# Designing a minibinder against the RibD deaminase domain

The target is the CMP/dCMP-type deaminase domain of the riboflavin biosynthesis protein RibD from Haemophilus influenzae.

Target sequence: SQDCVFMQRALDLAAKGQYTTTPNPSVGCVLVKNGEIVGEGFHFKAGQPHAERVALAQAGENAKGATAYVTLEPCAHYGRTPPCALGLIEAGVVKVIAAMQDPNPQVAGKGLKMLSDAGIEST

Starting binder sequence: DEVEREFERLIRELEGRGSPQYAEAAENFRRNARKVLRMGLPRKLRRAFFRLFIRYLRFFIRHFEGESEEGLEAWLDR

Co-folded model of the target and the binder:
């Protein structure tokens, strides 16, 4: 299916950061609208933008109405940057498909809840 | 399958650390894996998910080899 194609792409993007993101996890993100990628990115290095932010910057206004395929649950907390879940909400993303809910018990599920509370379909 | 067996081995290693936080994290990883298995994905994509899970799991384990809270806080600080 198209979901499988785009999730595979996000997984491939995440692999690009696997040697550079320590102490952060390697993450990939693809934004899709009308069957086409409007933005994509991966997290290159701690202190630099997360994959979601890179993809959103690439998509610009095309992020509105898009589905986001992301390899890890978007964060709902402030760390070195504002929450990525908030960025997806503000951009007008309508659906988020995460490959993995964050396994860290301190944050697990909080990003998906923030998205759901904002009316974004999330899985 | 080889990838799924490696995932299980690493989860048992995480559970062996003896902390309630690690046990909860291990269960979260297992929950994610069960969800993927229920999806009926093509074999190639399912293996890609498990390779990602293994990468995250190894990263999670590595950050606690020093037996410090800094690993969890670094994860939160992304």
């Amino acid at each position: 299916s198209q979901d499988c194609v785009f999730m595979q792409r996000a997984l491939d993007l995440a692999a690009k950061g696997q040697y550079t993101t320590t102490p952060n996890p390697s993450v990939g993100c693809v934004l899709v609208k009308n069957g086409e990628i409007v933005g994509e990115g991966f997290h290159f290095k701690a202190g630099q933008p997360h994959a979601e932010r890179v993809a959103l910057a690439q998509a610009g206004e095309n992020a509105k109405g898009a589905t986001a395929y992301v390899t890890l649950e978007p964060c709902a907390h402030y760390g070195r940057t504002p929450p990525c879940a908030l960025g997806l909400i503000e951009a007008g993303v309508v659906k988020v498909i995460a490959a993995m809910q964050d396994p860290n018990p301190q944050v697990a599920g909080k990003g998906l809840k923030m998205l759901s509370d904002a009316g974004i379909e999330s899985t | 399958d080889e990838v799924e067996r490696e995932f299980e081995r690493l989860i048992r290693e995480l559970e062996g650390r003896g902390s309630p936080q690690y046990a909860e994290a291990a269960e979260n990883f297992r929950r994610n894996a069960r969800k993927v298995l229920r999806m009926g994905l093509p074999r190639k994509l399912r293996r890609a998910f498990f390779r990602l899970f293994i990468r995250y799991l190894r990263f999670f384990i590595r950050h606690f080899e020093g037996e410090s809270e800094e690993g969890l806080e670094a994860w939160l600080d992304r």

Every structure here is a prediction, and every outcome is inferred from those predictions rather than measured.

## Leu72His

What does histidine do at position 72, in the binder's fourth helix? It makes no real predicted difference, so the starting design remains the reference, the design to beat. Leucine only grazes target Asn104 and Gln106, while histidine rests against Gln106, a contact that seems to count for little.

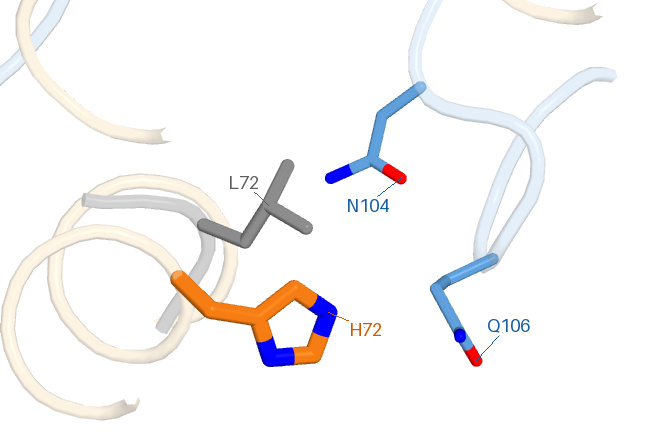
Leu72His beside target Asn104 and Gln106, with the old side chain in gray, the new one in orange and target residues in blue. These views use one predicted model apiece and draw its polar contacts as dashes; the discussion ignores those that don't recur across predictions.

## Glu24Phe and Leu52Val

How does Glu24Phe in helix 2 fare with Leu52Val in helix 3? The pair is expected to hurt and is dropped. Binder residue 24 meets target Pro105 either way, but valine keeps only target Leu11, where leucine also reached Thr71. The shorter side chain may leave space unfilled, though this variant cannot separate the mutations.

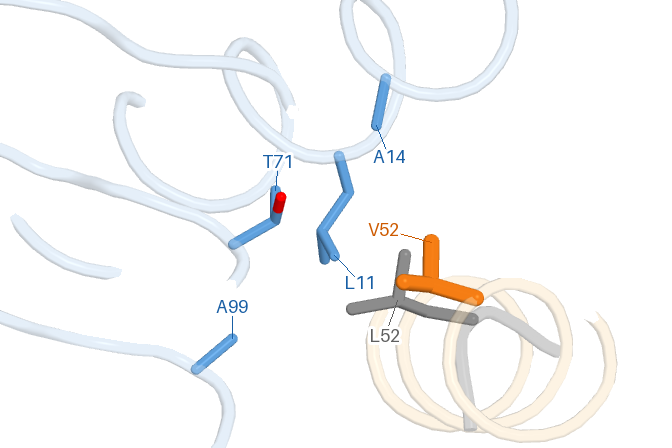
Leu52Val with target Leu11, Ala14, Thr71 and Ala99.

## Ala25Trp

What if the small Ala25 in binder helix 2 becomes tryptophan? The prediction hardly moves, and alanine stays. The ring extends contact from target Pro105 to Pro103 and Asn104, but binder Phe60 loses its packing against target Asn104, as does binder Trp75 against target Asp102. These changes may cancel.

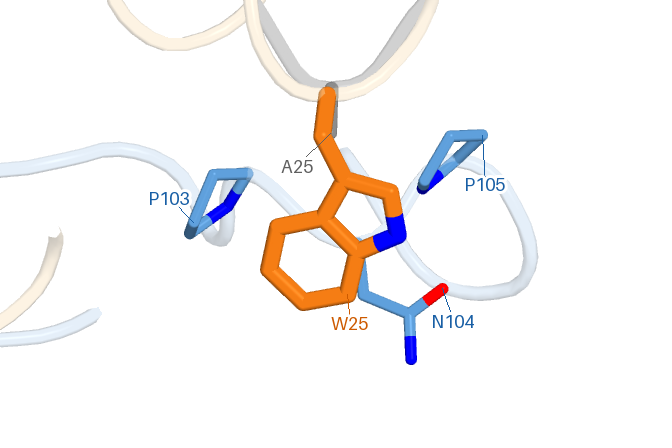
Ala25Trp with target Pro103, Asn104 and Pro105.

## Glu24Phe and Asn32Glu

And Glu24Phe with Asn32Glu, both in helix 2? This is a slight predicted loss, so neither is kept. Phenylalanine adds target Ala108 to the Pro105 contact. Glutamate retains asparagine's hydrogen bond to the target Gln101 backbone but stops packing against that residue. Binder Asn28 loses its bond to the target Pro103 backbone in both Glu24Phe variants, a possible shared cost.

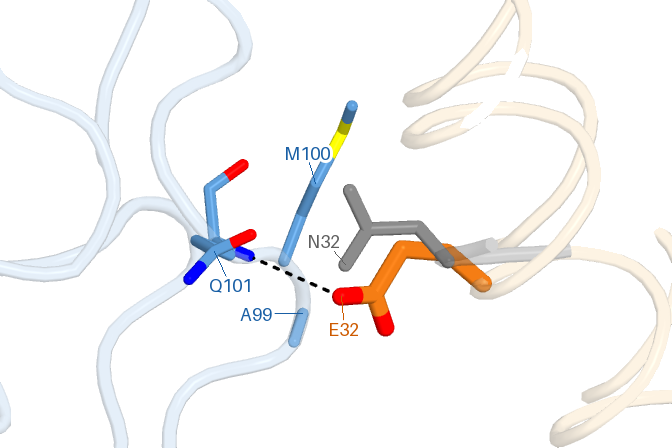
Asn32Glu with target Ala99, Met100 and Gln101.

## Trp75Leu and Arg78Tyr

What follows from Trp75Leu in helix 4 and Arg78Tyr at the binder's tip? The predicted result is a tie, and the reference stands. Leucine gives up tryptophan's packing and its hydrogen bond to target Asp102. Tyrosine stays against target Asn24, Pro25 and His50 but cannot form arginine's salt bridge to Asp102. Binder Tyr56 gains a hydrogen bond to that aspartate, which may partly compensate.

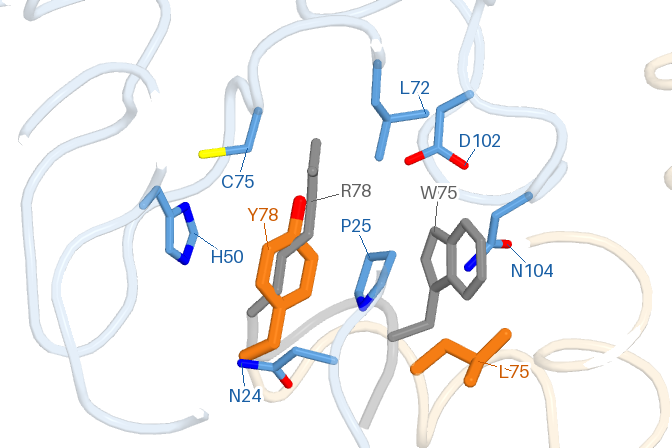
Arg78Tyr and Trp75Leu among target residues including Asn24, Pro25, His50 and Asp102.

## Phe49Tyr and Asp77Asn

How much do two conservative mutations matter, Phe49Tyr in helix 3 and Asp77Asn in helix 4? They bring a large predicted gain, and this variant becomes the reference. Tyrosine lies against target Met7, Leu11 and Ala99 just as phenylalanine did, while asparagine loses aspartate's salt bridge and backbone hydrogen bond with target Arg80. The contacts do not explain the gain, which could stem from the added hydroxyl, the removed charge or both.

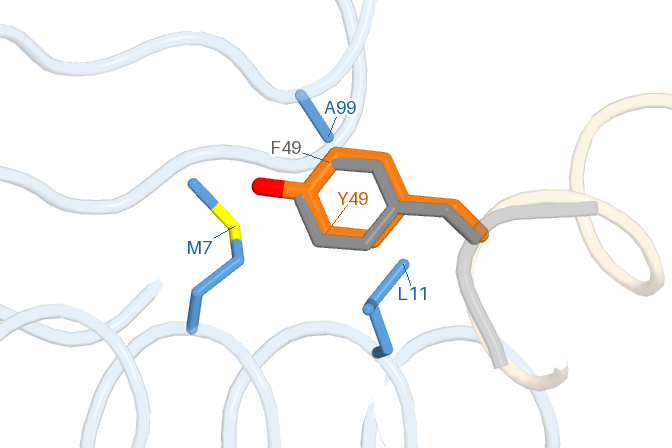
Phe49Tyr with target Met7, Leu11 and Ala99.

## Phe53Leu and Leu76Thr

What about smaller side chains, Phe53Leu in helix 3 and Leu76Thr in helix 4? They are expected to hurt badly and are discarded. Binder residue 53 still meets target Met100, and residue 76 keeps target Val107 and its backbone bond to target His77. Elsewhere, binder Arg55 leaves target Ala15 and binder Phe59 leaves target Pro23. Less hydrophobic bulk may loosen the fit, but neither mutation can be singled out.

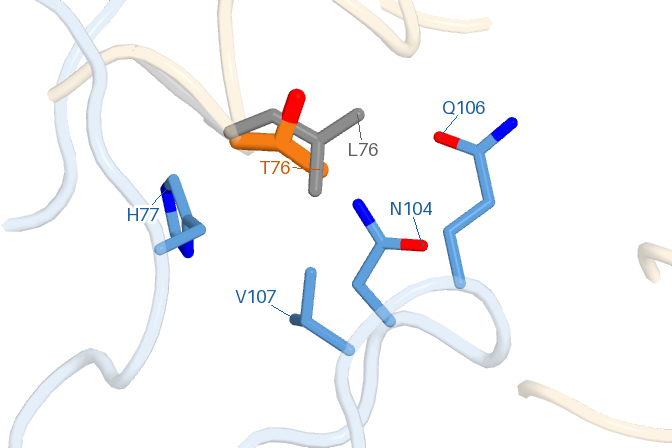
Leu76Thr with target His77, Asn104, Gln106 and Val107.

## Glu24Trp and Lys44Asn

Where does Glu24Trp in helix 2 lead alongside Lys44Asn in helix 3? It probably amounts to a predicted loss, and the reference holds. Tryptophan reaches target Ala108 as well as Pro105, while binder residue 44 only skims target Gln8 in either form. Binder Asn28 again loses its bond to target Pro103, suggesting that a nearby ring disturbs it.

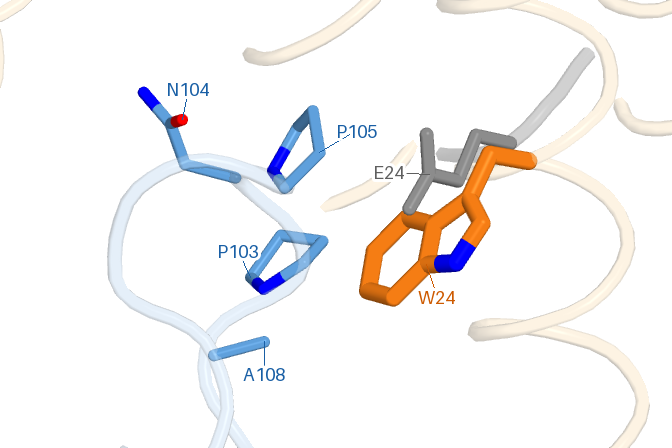
Glu24Trp with target Pro103, Asn104, Pro105 and Ala108.

## Arg55His and Leu72Asn

Do Arg55His in helix 3 and Leu72Asn in helix 4 shift the balance? The prediction stays level, and neither is adopted. Histidine keeps target Gln18 and trades Ala15 for hydrogen bonds to Ser26. Asparagine bonds to target Asn104 and Gln106, where leucine made little contact. Binder Arg78, however, loses its salt bridge to target Asp102, perhaps offsetting the new bonds.

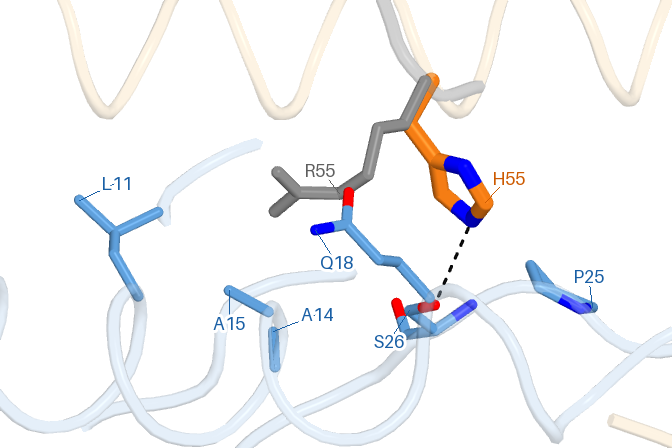
Arg55His among target residues including Ala15, Gln18 and Ser26.

## Phe60Trp

What does a larger ring do at position 60 of binder helix 3? Phe60Trp is expected neither to help nor to hurt, so phenylalanine remains. Tryptophan adds target Pro103 to the Asn104 contact, while binder Ala25 slips off target Pro105, in what looks like an even trade along one loop.

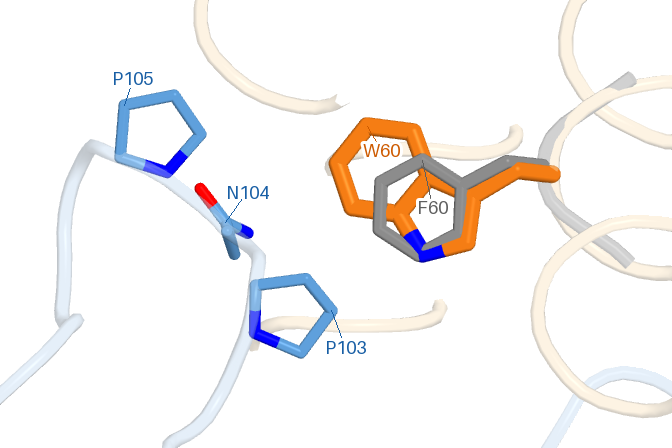
Phe60Trp with target Pro103, Asn104 and Pro105.

## Asn32Ser and Leu45Tyr

How does the binder take Asn32Ser in helix 2 with Leu45Tyr in helix 3? The predicted loss is large, and both are set aside. Serine keeps the backbone bond to target Gln101 but not the packing against it. Tyrosine bonds to target Gln8 but gives up leucine's contact with Cys4. Farther away, binder Arg55 leaves target Ala15 and Gln18, hinting at a shifted fit that new hydrogen bonds do not repay.

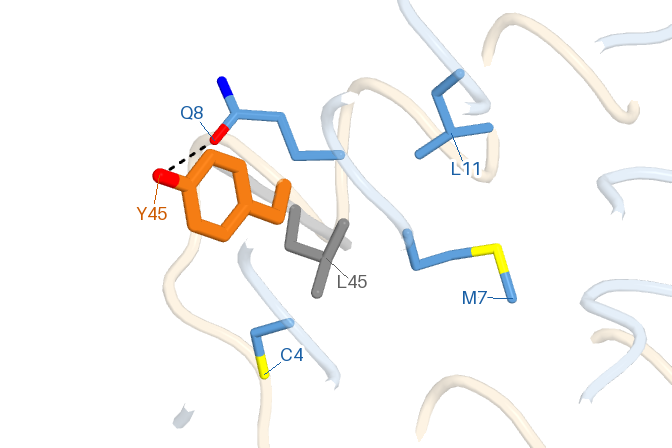
Leu45Tyr with target Cys4, Met7, Gln8 and Leu11.

## Tyr49Ile

What happens when Tyr49 in binder helix 3 becomes isoleucine? A large predicted loss follows, and tyrosine stays. The ring spans target Met7, Leu11 and Ala99, whereas isoleucine scarcely reaches Leu11. Because this mutation comes alone, it suggests that being hydrophobic is not enough here: the patch seems to need a ring's length and breadth.

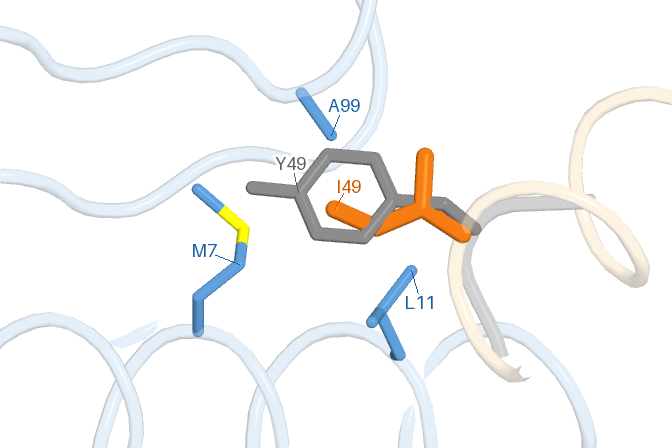
Tyr49Ile with target Met7, Leu11 and Ala99.

## Gln21Val and Tyr56Gln

What comes of Gln21Val in helix 2 and Tyr56Gln in helix 3? Together they are expected to help, and both enter the reference. Binder residue 21 only brushes target Pro105, before and after. Glutamine keeps target Met100 but sheds tyrosine's packing against Pro25, Ser26 and Leu72 and its bond to the Ser26 backbone. Lost contacts do not account for a gain; relief of crowding is possible, but neither mutation is tested alone.

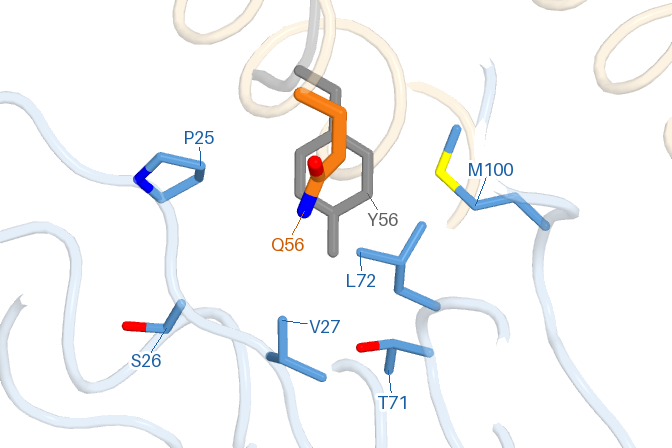
Tyr56Gln among target residues including Pro25, Ser26, Leu72 and Met100.

## Phe64Gln and Glu67Asp

Does the loop after binder helix 3 respond to Phe64Gln and Glu67Asp? No clear change is predicted, and the reference is retained. Phenylalanine's contact with target Asn104 disappears, as does glutamate's faint one with Gln106. These loop side chains appear to contribute little.

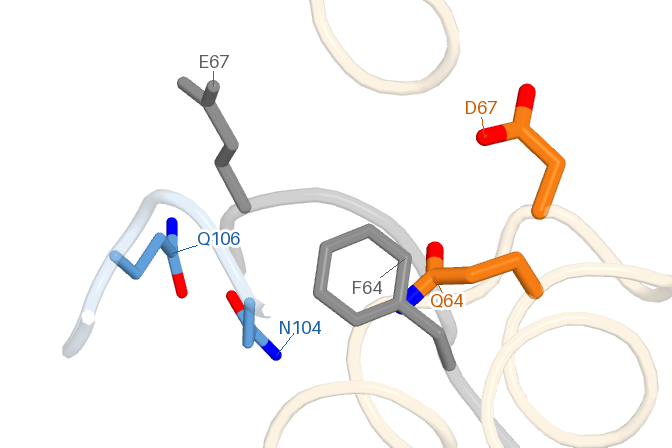
Phe64Gln and Glu67Asp with target Asn104 and Gln106.

## Leu52Phe

How does phenylalanine compare with leucine at position 52 of binder helix 3? It gives a slight predicted gain and joins the reference. The ring keeps target Leu11, Thr71 and Met100 and also reaches target Ala14 and Leu72. It plausibly fills this largely nonpolar hollow better, consistent with the earlier loss in the variant carrying the smaller valine.

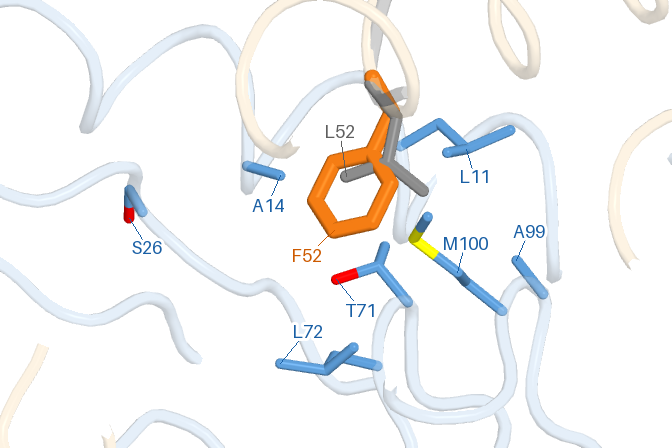
Leu52Phe among target residues including Leu11, Ala14, Thr71, Leu72 and Met100.

## Glu65Asp

Does shortening an acidic side chain in the binder's loop, Glu65Asp, matter? The prediction is essentially unchanged, so glutamate stays. Neither residue has a lasting contact with the target. Binder Arg62 takes over from Phe59 and His63 against target Pro23, with no evident net effect.

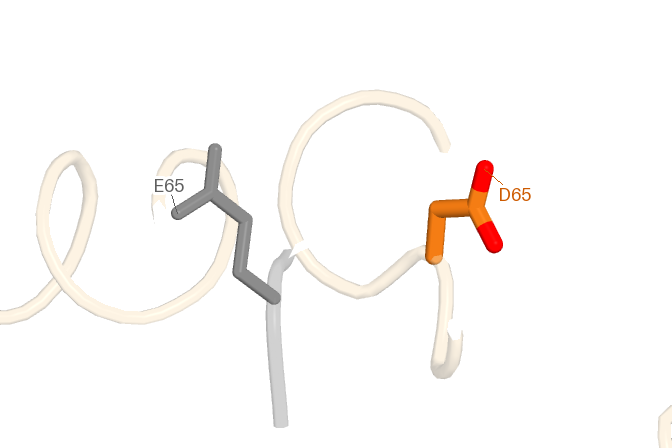
Glu65Asp, with the old binder overlaid on the new pose and no target residue near enough to draw.

## Tyr49Arg

What does a long, charged side chain do at binder position 49 in helix 3? Tyr49Arg is expected to hurt and is not kept. Arginine holds on to target Ala99 but loses Met7 and Leu11. As with isoleucine, the patch is less well covered, and a charge probably suits these nonpolar residues poorly.

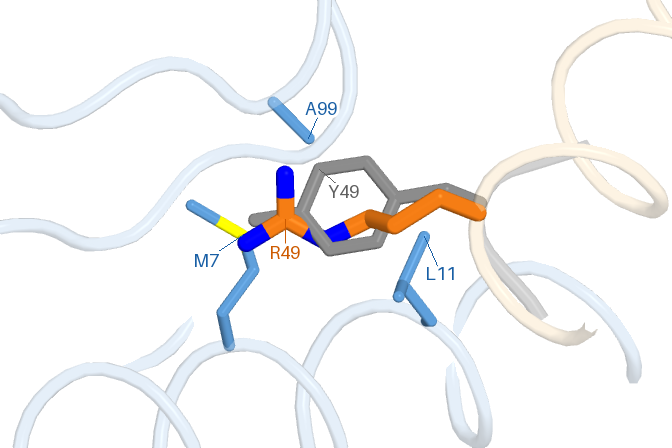
Tyr49Arg with target Met7, Leu11 and Ala99.

## Phe52Gln and Leu72Tyr

And if Phe52Gln removes a ring from helix 3 while Leu72Tyr adds one to helix 4? The result is a predicted loss, leaving the reference in place. Glutamine forms hydrogen bonds to target Ser26 and Thr71 but loses target Ala14, Leu72 and Met100. Tyrosine spreads from target Gln106 to Asn104 and Val107, while binder Trp75 loses its bond to target Asp102. Polar bonds may be a poor substitute for nonpolar packing, though either mutation could be responsible.

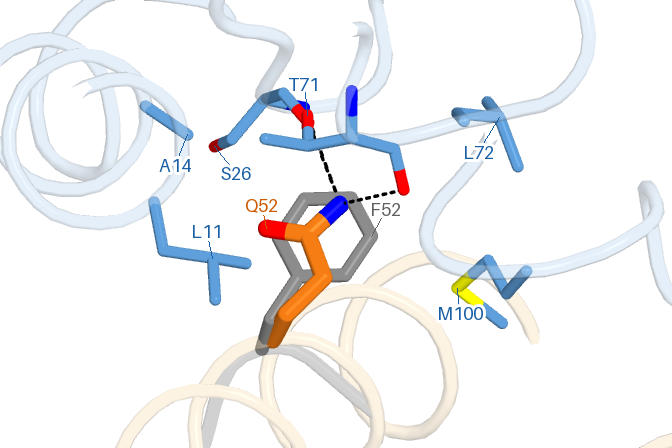
Phe52Gln with target Leu11, Ala14, Ser26, Thr71, Leu72 and Met100.

## Leu41Tyr

What does Leu41Tyr do in the loop before binder helix 3? It is predicted to be neutral and is not carried forward. Tyrosine settles against target Cys4, which leucine hardly reaches, while binder Phe52 loses target Leu72. The added contact seems to bring no net benefit.

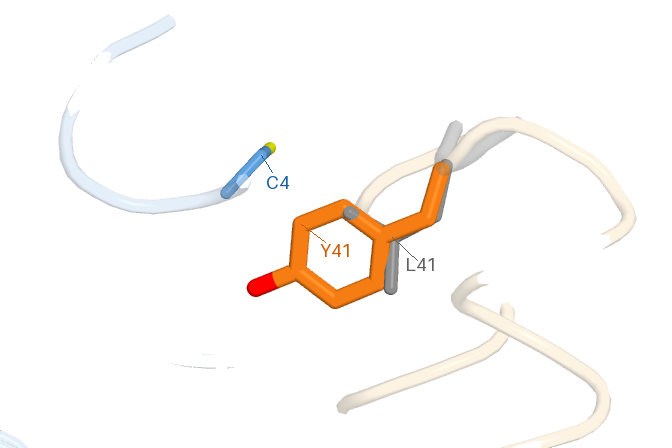
Leu41Tyr with target Cys4.

## What this target wants from a binder

The best design carries Gln21Val, Phe49Tyr, Leu52Phe, Tyr56Gln and Asp77Asn. It shows a large predicted gain over the start, and its interface is modelled with confidence.

Final binder sequence: DEVEREFERLIRELEGRGSPVYAEAAENFRRNARKVLRMGLPRKLRRAYFRFFIRQLRFFIRHFEGESEEGLEAWLNR

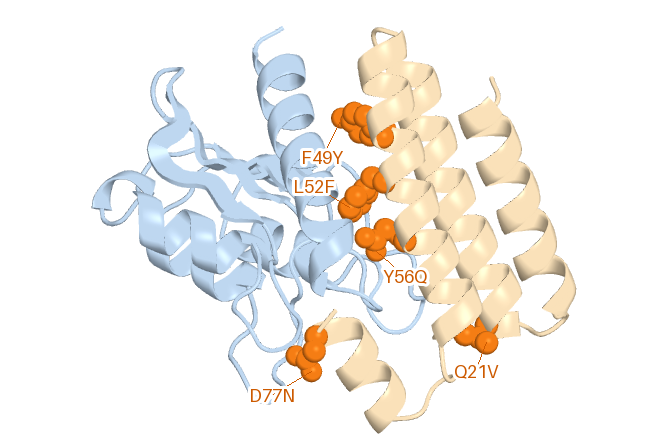
The final complex, with the target in pale blue, the binder in pale orange and side chains that differ from the start as orange spheres.

The predictions favor aromatic rings where binder helix 3 meets the target's nonpolar surface. The clearest case is binder Tyr49, over target Met7, Leu11 and Ala99, where both isoleucine and arginine are expected to hurt. Binder position 52 slightly prefers phenylalanine to leucine, and variants with valine or glutamine there fare worse. Binder Val21 with Gln56, and Asn77 with Tyr49, are favored as pairs.

Paired mutations also argue, less directly, for keeping the binder's hydrophobic Leu45, Phe53 and Leu76, and its Asn32. Binder Asn28 and Asn32 offer amide hydrogen bonds to the target backbone at Pro103 and Gln101. Rings at binder position 24 are best avoided, since each variant carrying one loses the bond to target Pro103 and tends toward a predicted loss.

Extra bulk at binder positions 25, 41 and 60 brings no predicted benefit, and new hydrogen bonds do not reliably help. What the predictions favor most clearly is a well-fitted aromatic cover for the nonpolar patch around target Leu11.